# Redesigning a nanobody against a nickel-type superoxide dismutase maturation protease

Target, the nickel-type superoxide dismutase maturation protease from Actinomycetes: MISDNTSSGPTPAGATGLPTRWVSARVTGPSMFPTVRHGDRLLVARVRPGDPVRTGEVVLARFPSRPELLVVKRVRRAVPGGHWVEGDNPLVTDDSRAFGPAVVLGRVVCRAWPRPGRLRSALASPG

Starting nanobody, numbered sequentially along the chain: DVQLQASGGGSVQAGGSLRLSCVASQNIIRFNQLGWYRQVPGSQRERVALISPDLELIAGSVEGRFTISRDNAKNSIYLQMNNLKPEDSAVYYCRAERTNAYWGQGTQVTVSS

This is the structural model for those sequences.
Amino acid sequence: MISDNTSSGPTPAGATGLPTRWVSARVTGPSMFPTVRHGDRLLVARVRPGDPVRTGEVVLARFPSRPELLVVKRVRRAVPGGHWVEGDNPLVTDDSRAFGPAVVLGRVVCRAWPRPGRLRSALASPG
Amino acid sequence: DVQLQASGGGSVQAGGSLRLSCVASQNIIRFNQLGWYRQVPGSQRERVALISPDLELIAGSVEGRFTISRDNAKNSIYLQMNNLKPEDSAVYYCRAERTNAYWGQGTQVTVSS
């Protein structure tokens, strides 16, 4: 076995989950407005393979077509290959509507700053 | 085609600070996401911090101590590392992503107790 080749290794594969139990995310884009506003800091708990993910949760996710690009969106439904996620802002559609199902990596537990608290429920009407 | 040059590593005592820099050979506004990763020998490379137009993410293990930032005019991203601990010792890599991902060469950070 010859293993001293340090040039470009294989494309990152395998564990794409979060390396720690939680991460802090500061949102600066408009896609979750008004649920999450510019500058909000969110506490995100790691979701491991096999953990349940429910409709209406706000999640940290990635799209398989955009590896390593992480987004914050709301789960609309489970689908083959992952979850369909959309932003709460109806004017912004750069989510599953553009990229297909997402792989969920974390669950937003709460807003930690500037106003600590739980995020609004996904019971708002479509549109 | 895209080159990333990471620098700013070194040795420091616990409680100290370092600032890592990563300079890209292209305008960094063209990338969807940039970030910092670290690797301890024998372990997988782990995300430390990410920055995109819409999101900044900091791993929980370094939250409150590390800050990611960017300077579009200098085609650079930075990792400000404060209150360093021995467990922060690792090789730190920057990464940029558009349709493909590009990695910088690592810069060693060593924190002595």

All structures and binding outcomes here were predicted by computer, and none was measured.

## Trial 1: P53→T

The predicted consequence of P53→T in CDR2 was weaker binding. The backbone of P53 had hydrogen-bonded to target T28, whereas threonine only grazed target T28 and L69. The binder shifted, and its R47 lost a salt bridge to target E68. Proline's rigid ring may have helped to shape the loop. The starting design remained the template.

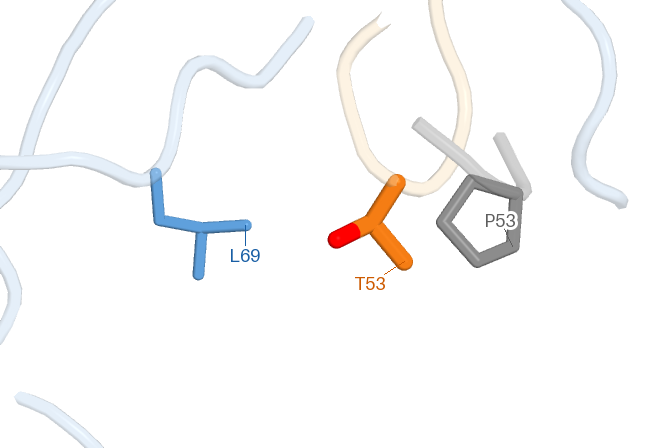
P53→T beside target L69, with the old side chain in gray, the new one in orange and target residues in blue. These views use one predicted model apiece and draw its polar contacts as dashes; the text goes by what most predictions agree on, which may be fewer bonds.

## Trial 2: N32→L and A59→T

The variant with N32→L in CDR1 and A59→T in CDR2 had much lower predicted affinity. Position 32 lost its light touch on target R66 and L69. A59 had rested lightly against target T20, W22 and V23, but threonine brushed only P19. As the binder moved, its L55 and L57 lost hydrophobic packing on target V27 and L60, respectively. Either substitution could have been responsible, and neither was kept.

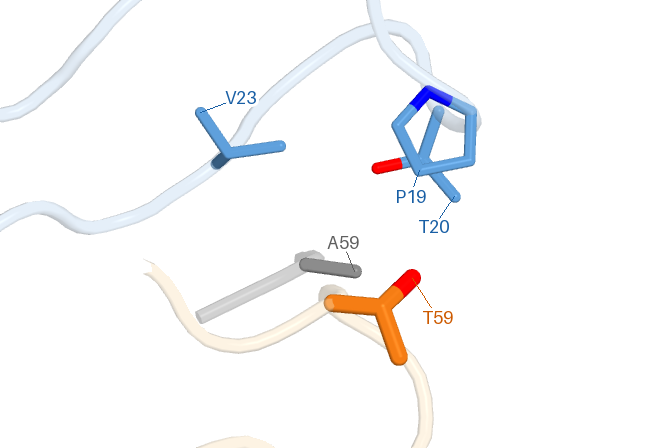
A59→T with target P19, T20 and V23.

## Trial 3: A59→L

Next came A59→L, which badly hurt predicted binding. Like threonine, leucine left alanine's place and just reached target P19. The complex rearranged, again separating binder L55 from target V27. This suggested that position 59 had little room for a larger side chain, so alanine stayed.

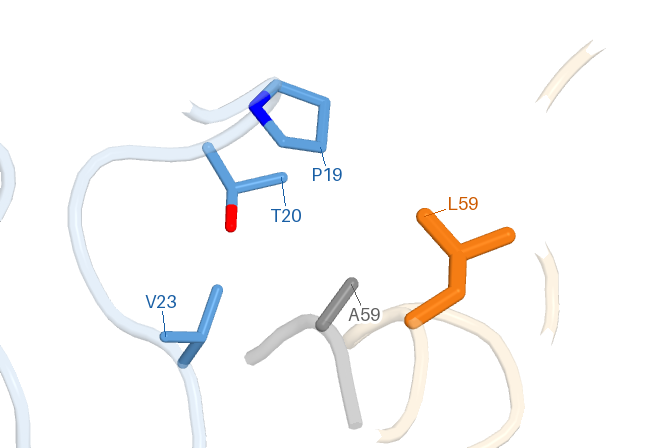
A59→L with target P19, T20 and V23.

## Trial 4: E97→R and R98→G

Making E97→R and R98→G in CDR3 strengthened predicted binding. E97 had packed against target E68, placing acid beside acid, and arginine kept that packing with the opposite charge. R98 had lacked a stable partner, while glycine lightly touched target E68. The binder repositioned, giving up the R47 salt bridge but packing N32 and Q33 against target E68.

Better charge matching or a more flexible loop could have helped, though the substitutions were not tested separately. The pair entered the template.

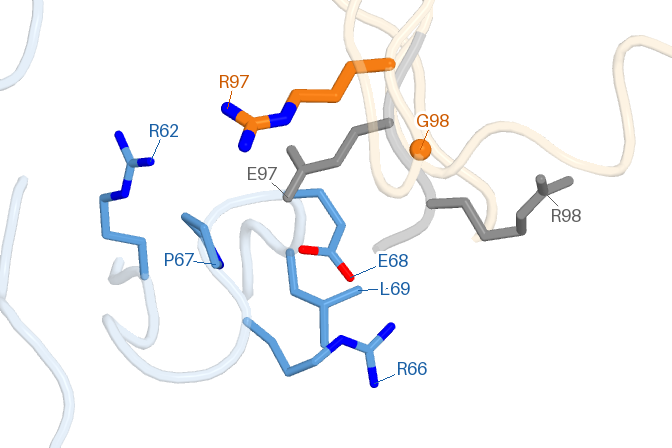
E97→R and R98→G near target R62, R66, P67, E68 and L69.

## Trial 5: D54→T

In the modelled complex, D54→T in CDR2 enhanced affinity. Threonine kept aspartate's backbone hydrogen bonding to target T28 and its packing on G29, although the backbone bond to G29 disappeared. It also removed a negative charge from the neighborhood of target D94. Relief of that repulsion was the likeliest benefit, and T54 joined the template.

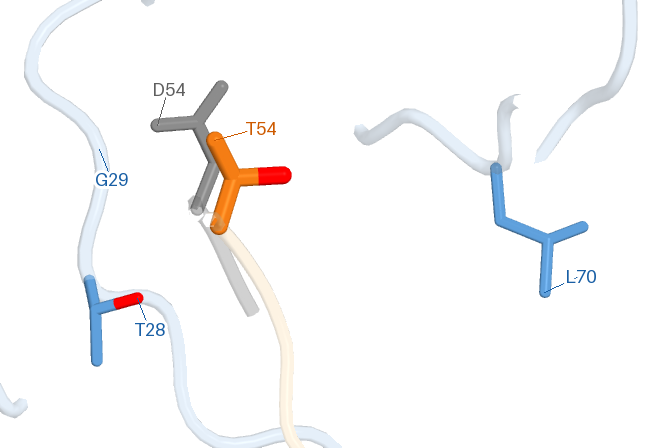
D54→T with target T28, G29 and L70.

## Trial 6: P53→R and R97→F

Consider P53→R with R97→F, which hurt predicted binding. Arginine at 53 preserved the backbone hydrogen bond to target T28. In the current template, R97 packed on target D4 and E68 and formed a salt bridge with D4, despite lying near the positive target R62. Uncharged phenylalanine merely skimmed target T11 and E68. The binder also shifted, taking its L50 off target L70. Both substitutions were dropped.

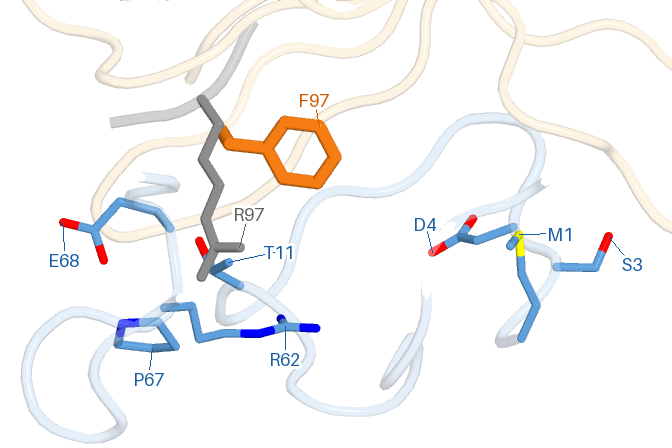
R97→F among target D4, T11, R62, P67 and E68.

## Trial 7: I58→Y and R95→H

The computed effect of I58→Y in CDR2 and R95→H in CDR3 was weaker binding. Position 58 kept its backbone pairing with target S24, a bond that needs no particular side chain. Shorter, mostly neutral histidine lost the salt bridge from R95 to target D4, and binder L55 slipped off target V27 and V72. Either loss may have mattered, and the template stood.

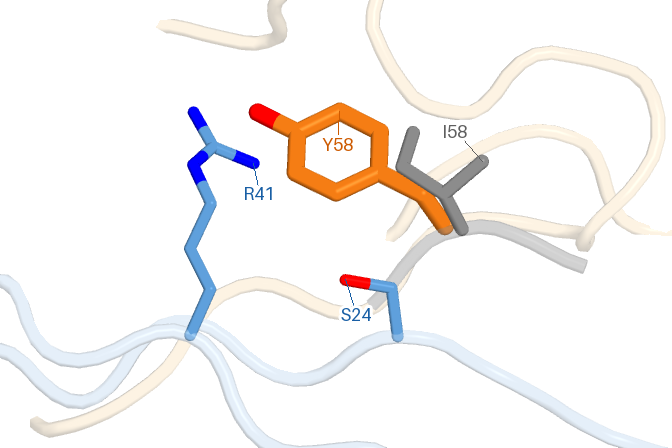
I58→Y with target S24 and R41.

## Trial 8: T54→H and R97→H

Together, T54→H and R97→H reduced predicted affinity. H54 reproduced threonine's contacts with target T28 and G29. H97 still packed on target E68 but no longer paired with D4. That lost salt bridge was a plausible cost, even though binder R95 gained one with target E68. The pair was discarded.

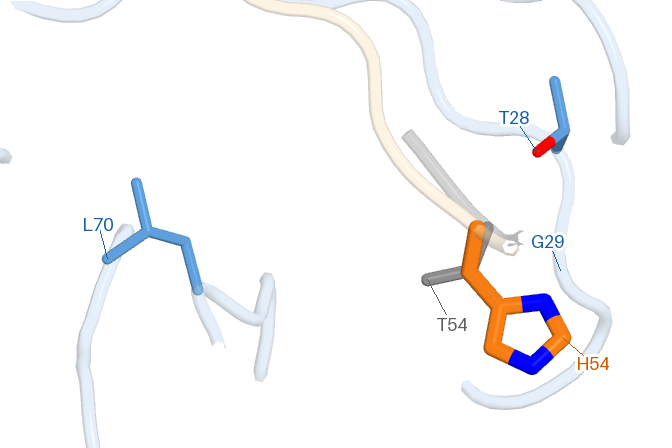
T54→H with target T28, G29 and L70.

## Trial 9: L57→H and G98→A

Then came L57→H in CDR2 with G98→A, a severe setback for predicted binding. The model could not place this variant reliably, so its contacts were unknown. L57 had packed on target A25 and L60, a nonpolar surface poorly suited to histidine. Alanine might also have restricted a backbone shape that glycine allowed. The template was unchanged.

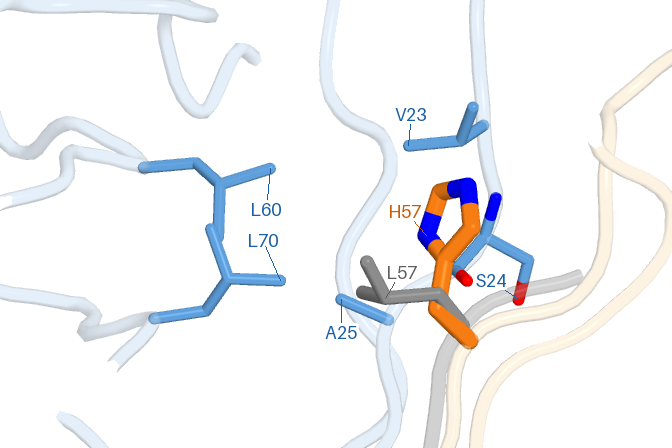
L57→H laid onto the template's pose, near target V23, A25, L60 and L70.

## Trial 10: L57→Y and R95→M

L57→Y with R95→M greatly weakened predicted binding. Tyrosine exchanged leucine's contact with target A25 for L18, V23 and L70, while keeping L60. However, neighboring binder L55 lost target V71 and V72, and neutral methionine gave up the salt bridge to target D4. Broader contact at one position did not ensure a better interface, and the variant was set aside.

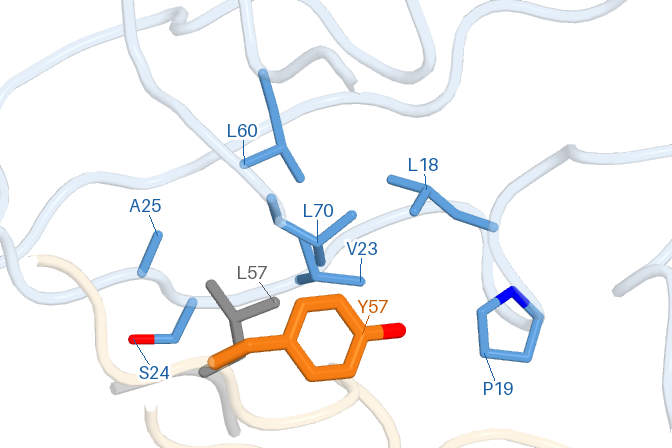
L57→Y among target L18, V23, A25, L60 and L70.

## Trial 11: L55→V

For the modelled complex, L55→V in CDR2 was an affinity-reducing substitution. Leucine had packed across target V27, L70, V71 and V72. The shorter valine kept L70 and picked up L60 but missed the rest. It apparently covered this hydrophobic patch less well in this template, which retained L55.

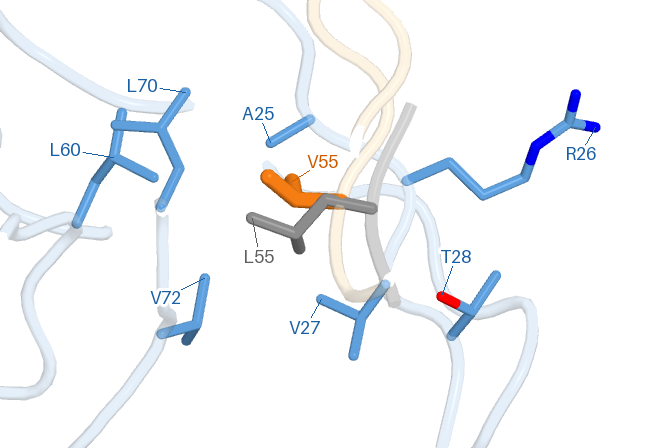
L55→V with target V27, L60, L70 and V72.

## Trial 12: L55→G and L57→Q

Take L55→G with L57→Q, which sharply hurt predicted binding. No dependable arrangement of the complex emerged. Glycine removed the side chain that had covered target V27 and L70 through V72, and glutamine put a polar amide where leucine had met target A25 and L60. Losing so much hydrophobic surface probably left CDR2 poorly anchored. Both leucines stayed.

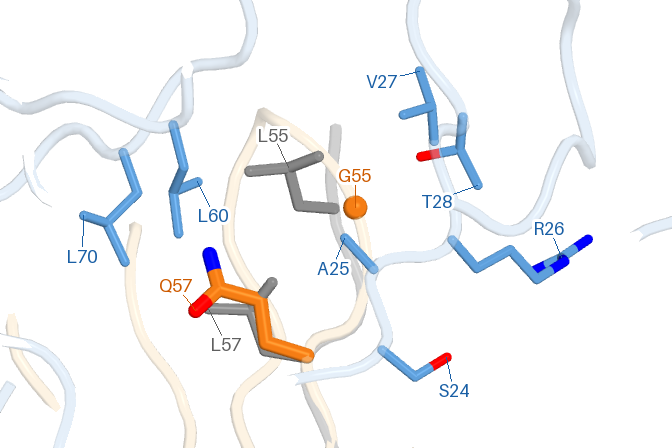
L55→G and L57→Q laid onto the template's pose, near target A25, V27, L60 and L70.

## Trial 13: R97→F

On its own, R97→F weakened predicted binding. Phenylalanine packed on target E68 but lost arginine's packing and salt bridge with D4, while binder N32 came away from target E68. New hydrogen bonds from CDR1 and CDR2 apparently failed to compensate in this setting. The template kept R97.

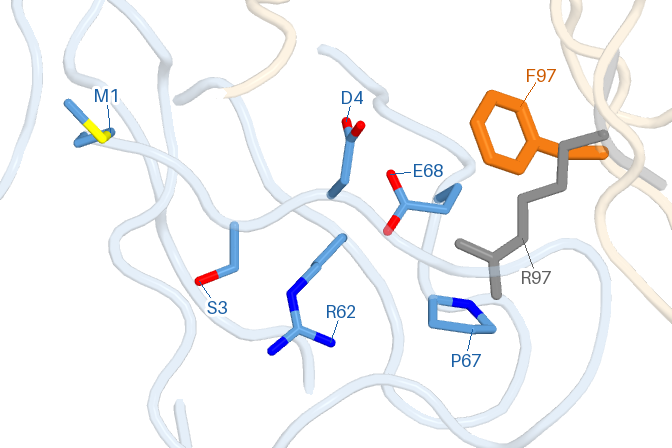
R97→F with target D4, R62, P67 and E68.

## Trial 14: A59→G and R95→Q

The variant carrying A59→G and R95→Q had far lower computed affinity. Glycine kept alanine's faint contacts with target T20, W22 and V23, but glutamine could not replace the salt bridge to target D4. Every replacement of R95 had lost that bridge and fared worse, though always alongside another substitution. Added flexibility at 59 might also have contributed. Neither was adopted.

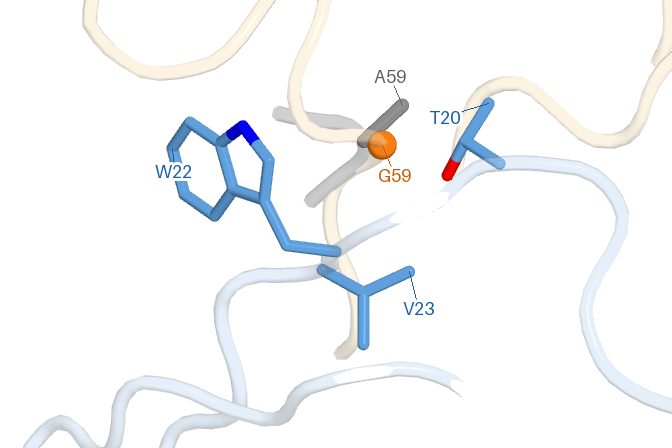
A59→G with target T20, W22 and V23.

## Trial 15: S52→A

As for S52→A in CDR2, it hurt predicted binding. Neither serine nor alanine made a lasting contact with the target, so direct contacts did not explain the result. Binder L55 lost its packing on target V27 and V72, hinting that the serine hydroxyl supported the loop's shape. S52 was retained.

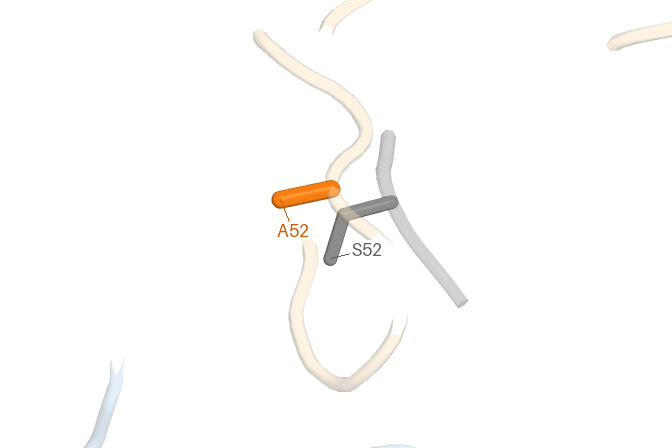
S52→A, with no target residue close enough to be drawn.

## Trial 16: L55→V and R97→F

The predicted consequence of combining L55→V and R97→F was stronger binding, although each had weakened it alone. The binder settled into a different position. V55 packed on target L60 and V71, giving up V27, L70 and V72, while F97 traded target D4 for T11 and kept E68. Binder N32 now packed on target R66 and hydrogen-bonded to the backbone of P67, and binder R47 bonded to the backbone of target G17.

The substitutions seemed to favor this arrangement only together, showing that single effects need not add up. This variant became the template.

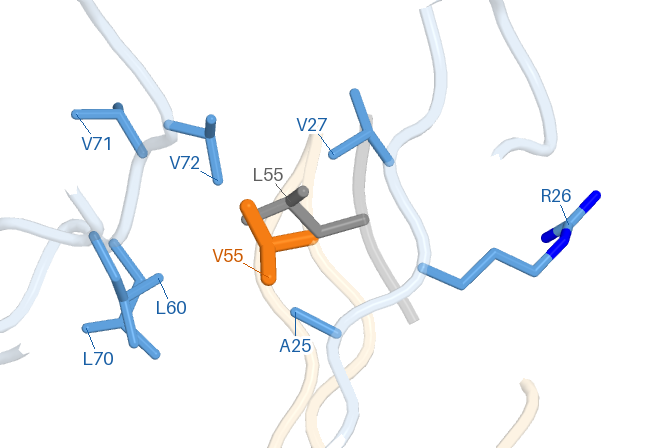
L55→V with target V27, L60, L70, V71 and V72.

## Trial 17: S52→D and Y102→H

S52→D with Y102→H in CDR3 greatly reduced predicted affinity. In the new template, S52 packed on target L70 and hydrogen-bonded to its backbone. Aspartate kept the bond but lost the packing, and brought a charge toward a nonpolar residue. Histidine lost tyrosine's packing on target S8 and only brushed G9 and T11. Binder N32 also let go of target R66 and P67. The cost could not be assigned to either substitution, and both were rejected.

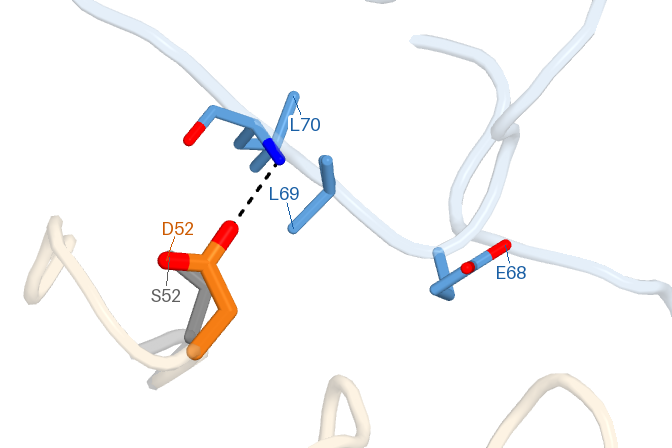
S52→D with target E68, L69 and L70.

## The resulting design

The best design came from trial 16 and carried D54→T, L55→V, E97→F and R98→G. It was predicted to bind far better than the starting nanobody, with a confidently modelled interface.

Final sequence: DVQLQASGGGSVQAGGSLRLSCVASQNIIRFNQLGWYRQVPGSQRERVALISPTVELIAGSVEGRFTISRDNAKNSIYLQMNNLKPEDSAVYYCRAFGTNAYWGQGTQVTVSS

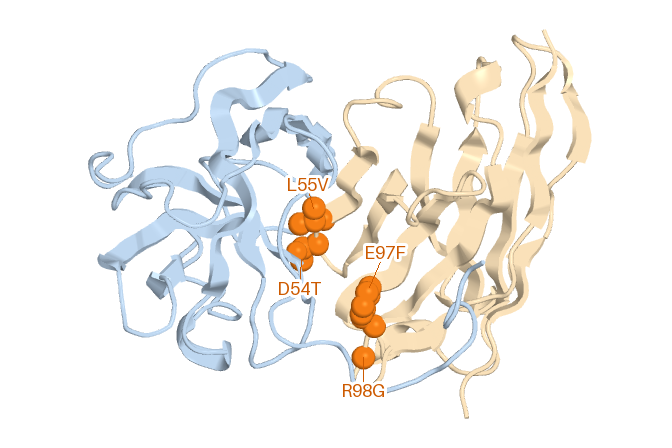
The final complex, with the target in pale blue, the binder in pale orange and the side chains that differ from the start as orange spheres.

## What this target wants from a binder

The predictions favored a CDR2 that ran along the target's strand. Binder T54, E56, I58 and framework G60 paired backbone to backbone with target T28, R26, S24 and W22, respectively, and the acidic E56 added a salt bridge to target R26. Aliphatic side chains at binder 50, 55 and 57 covered target V23, L60, L70 and V71. Around them, the models preferred serine at 52, proline at 53, neutral threonine at 54 and a small alanine at 59.

Polar N32 and Q33 in CDR1 held the target's R66 to L69 loop. CDR3 lay along the target's N-terminal stretch, with G98 through A101 hydrogen-bonding to target G9 and T11, and Y102 packing on target S8. Arginine was worth retaining at binder 95. Position 97 depended on 55: arginine suited L55, while phenylalanine paired with V55 did best.

The predictions argued against bulk at binder 59 and acidic side chains near target D94 or E68. They also disfavored polar replacements at 57 and removing the side chain at 55, though those were tested only in combinations.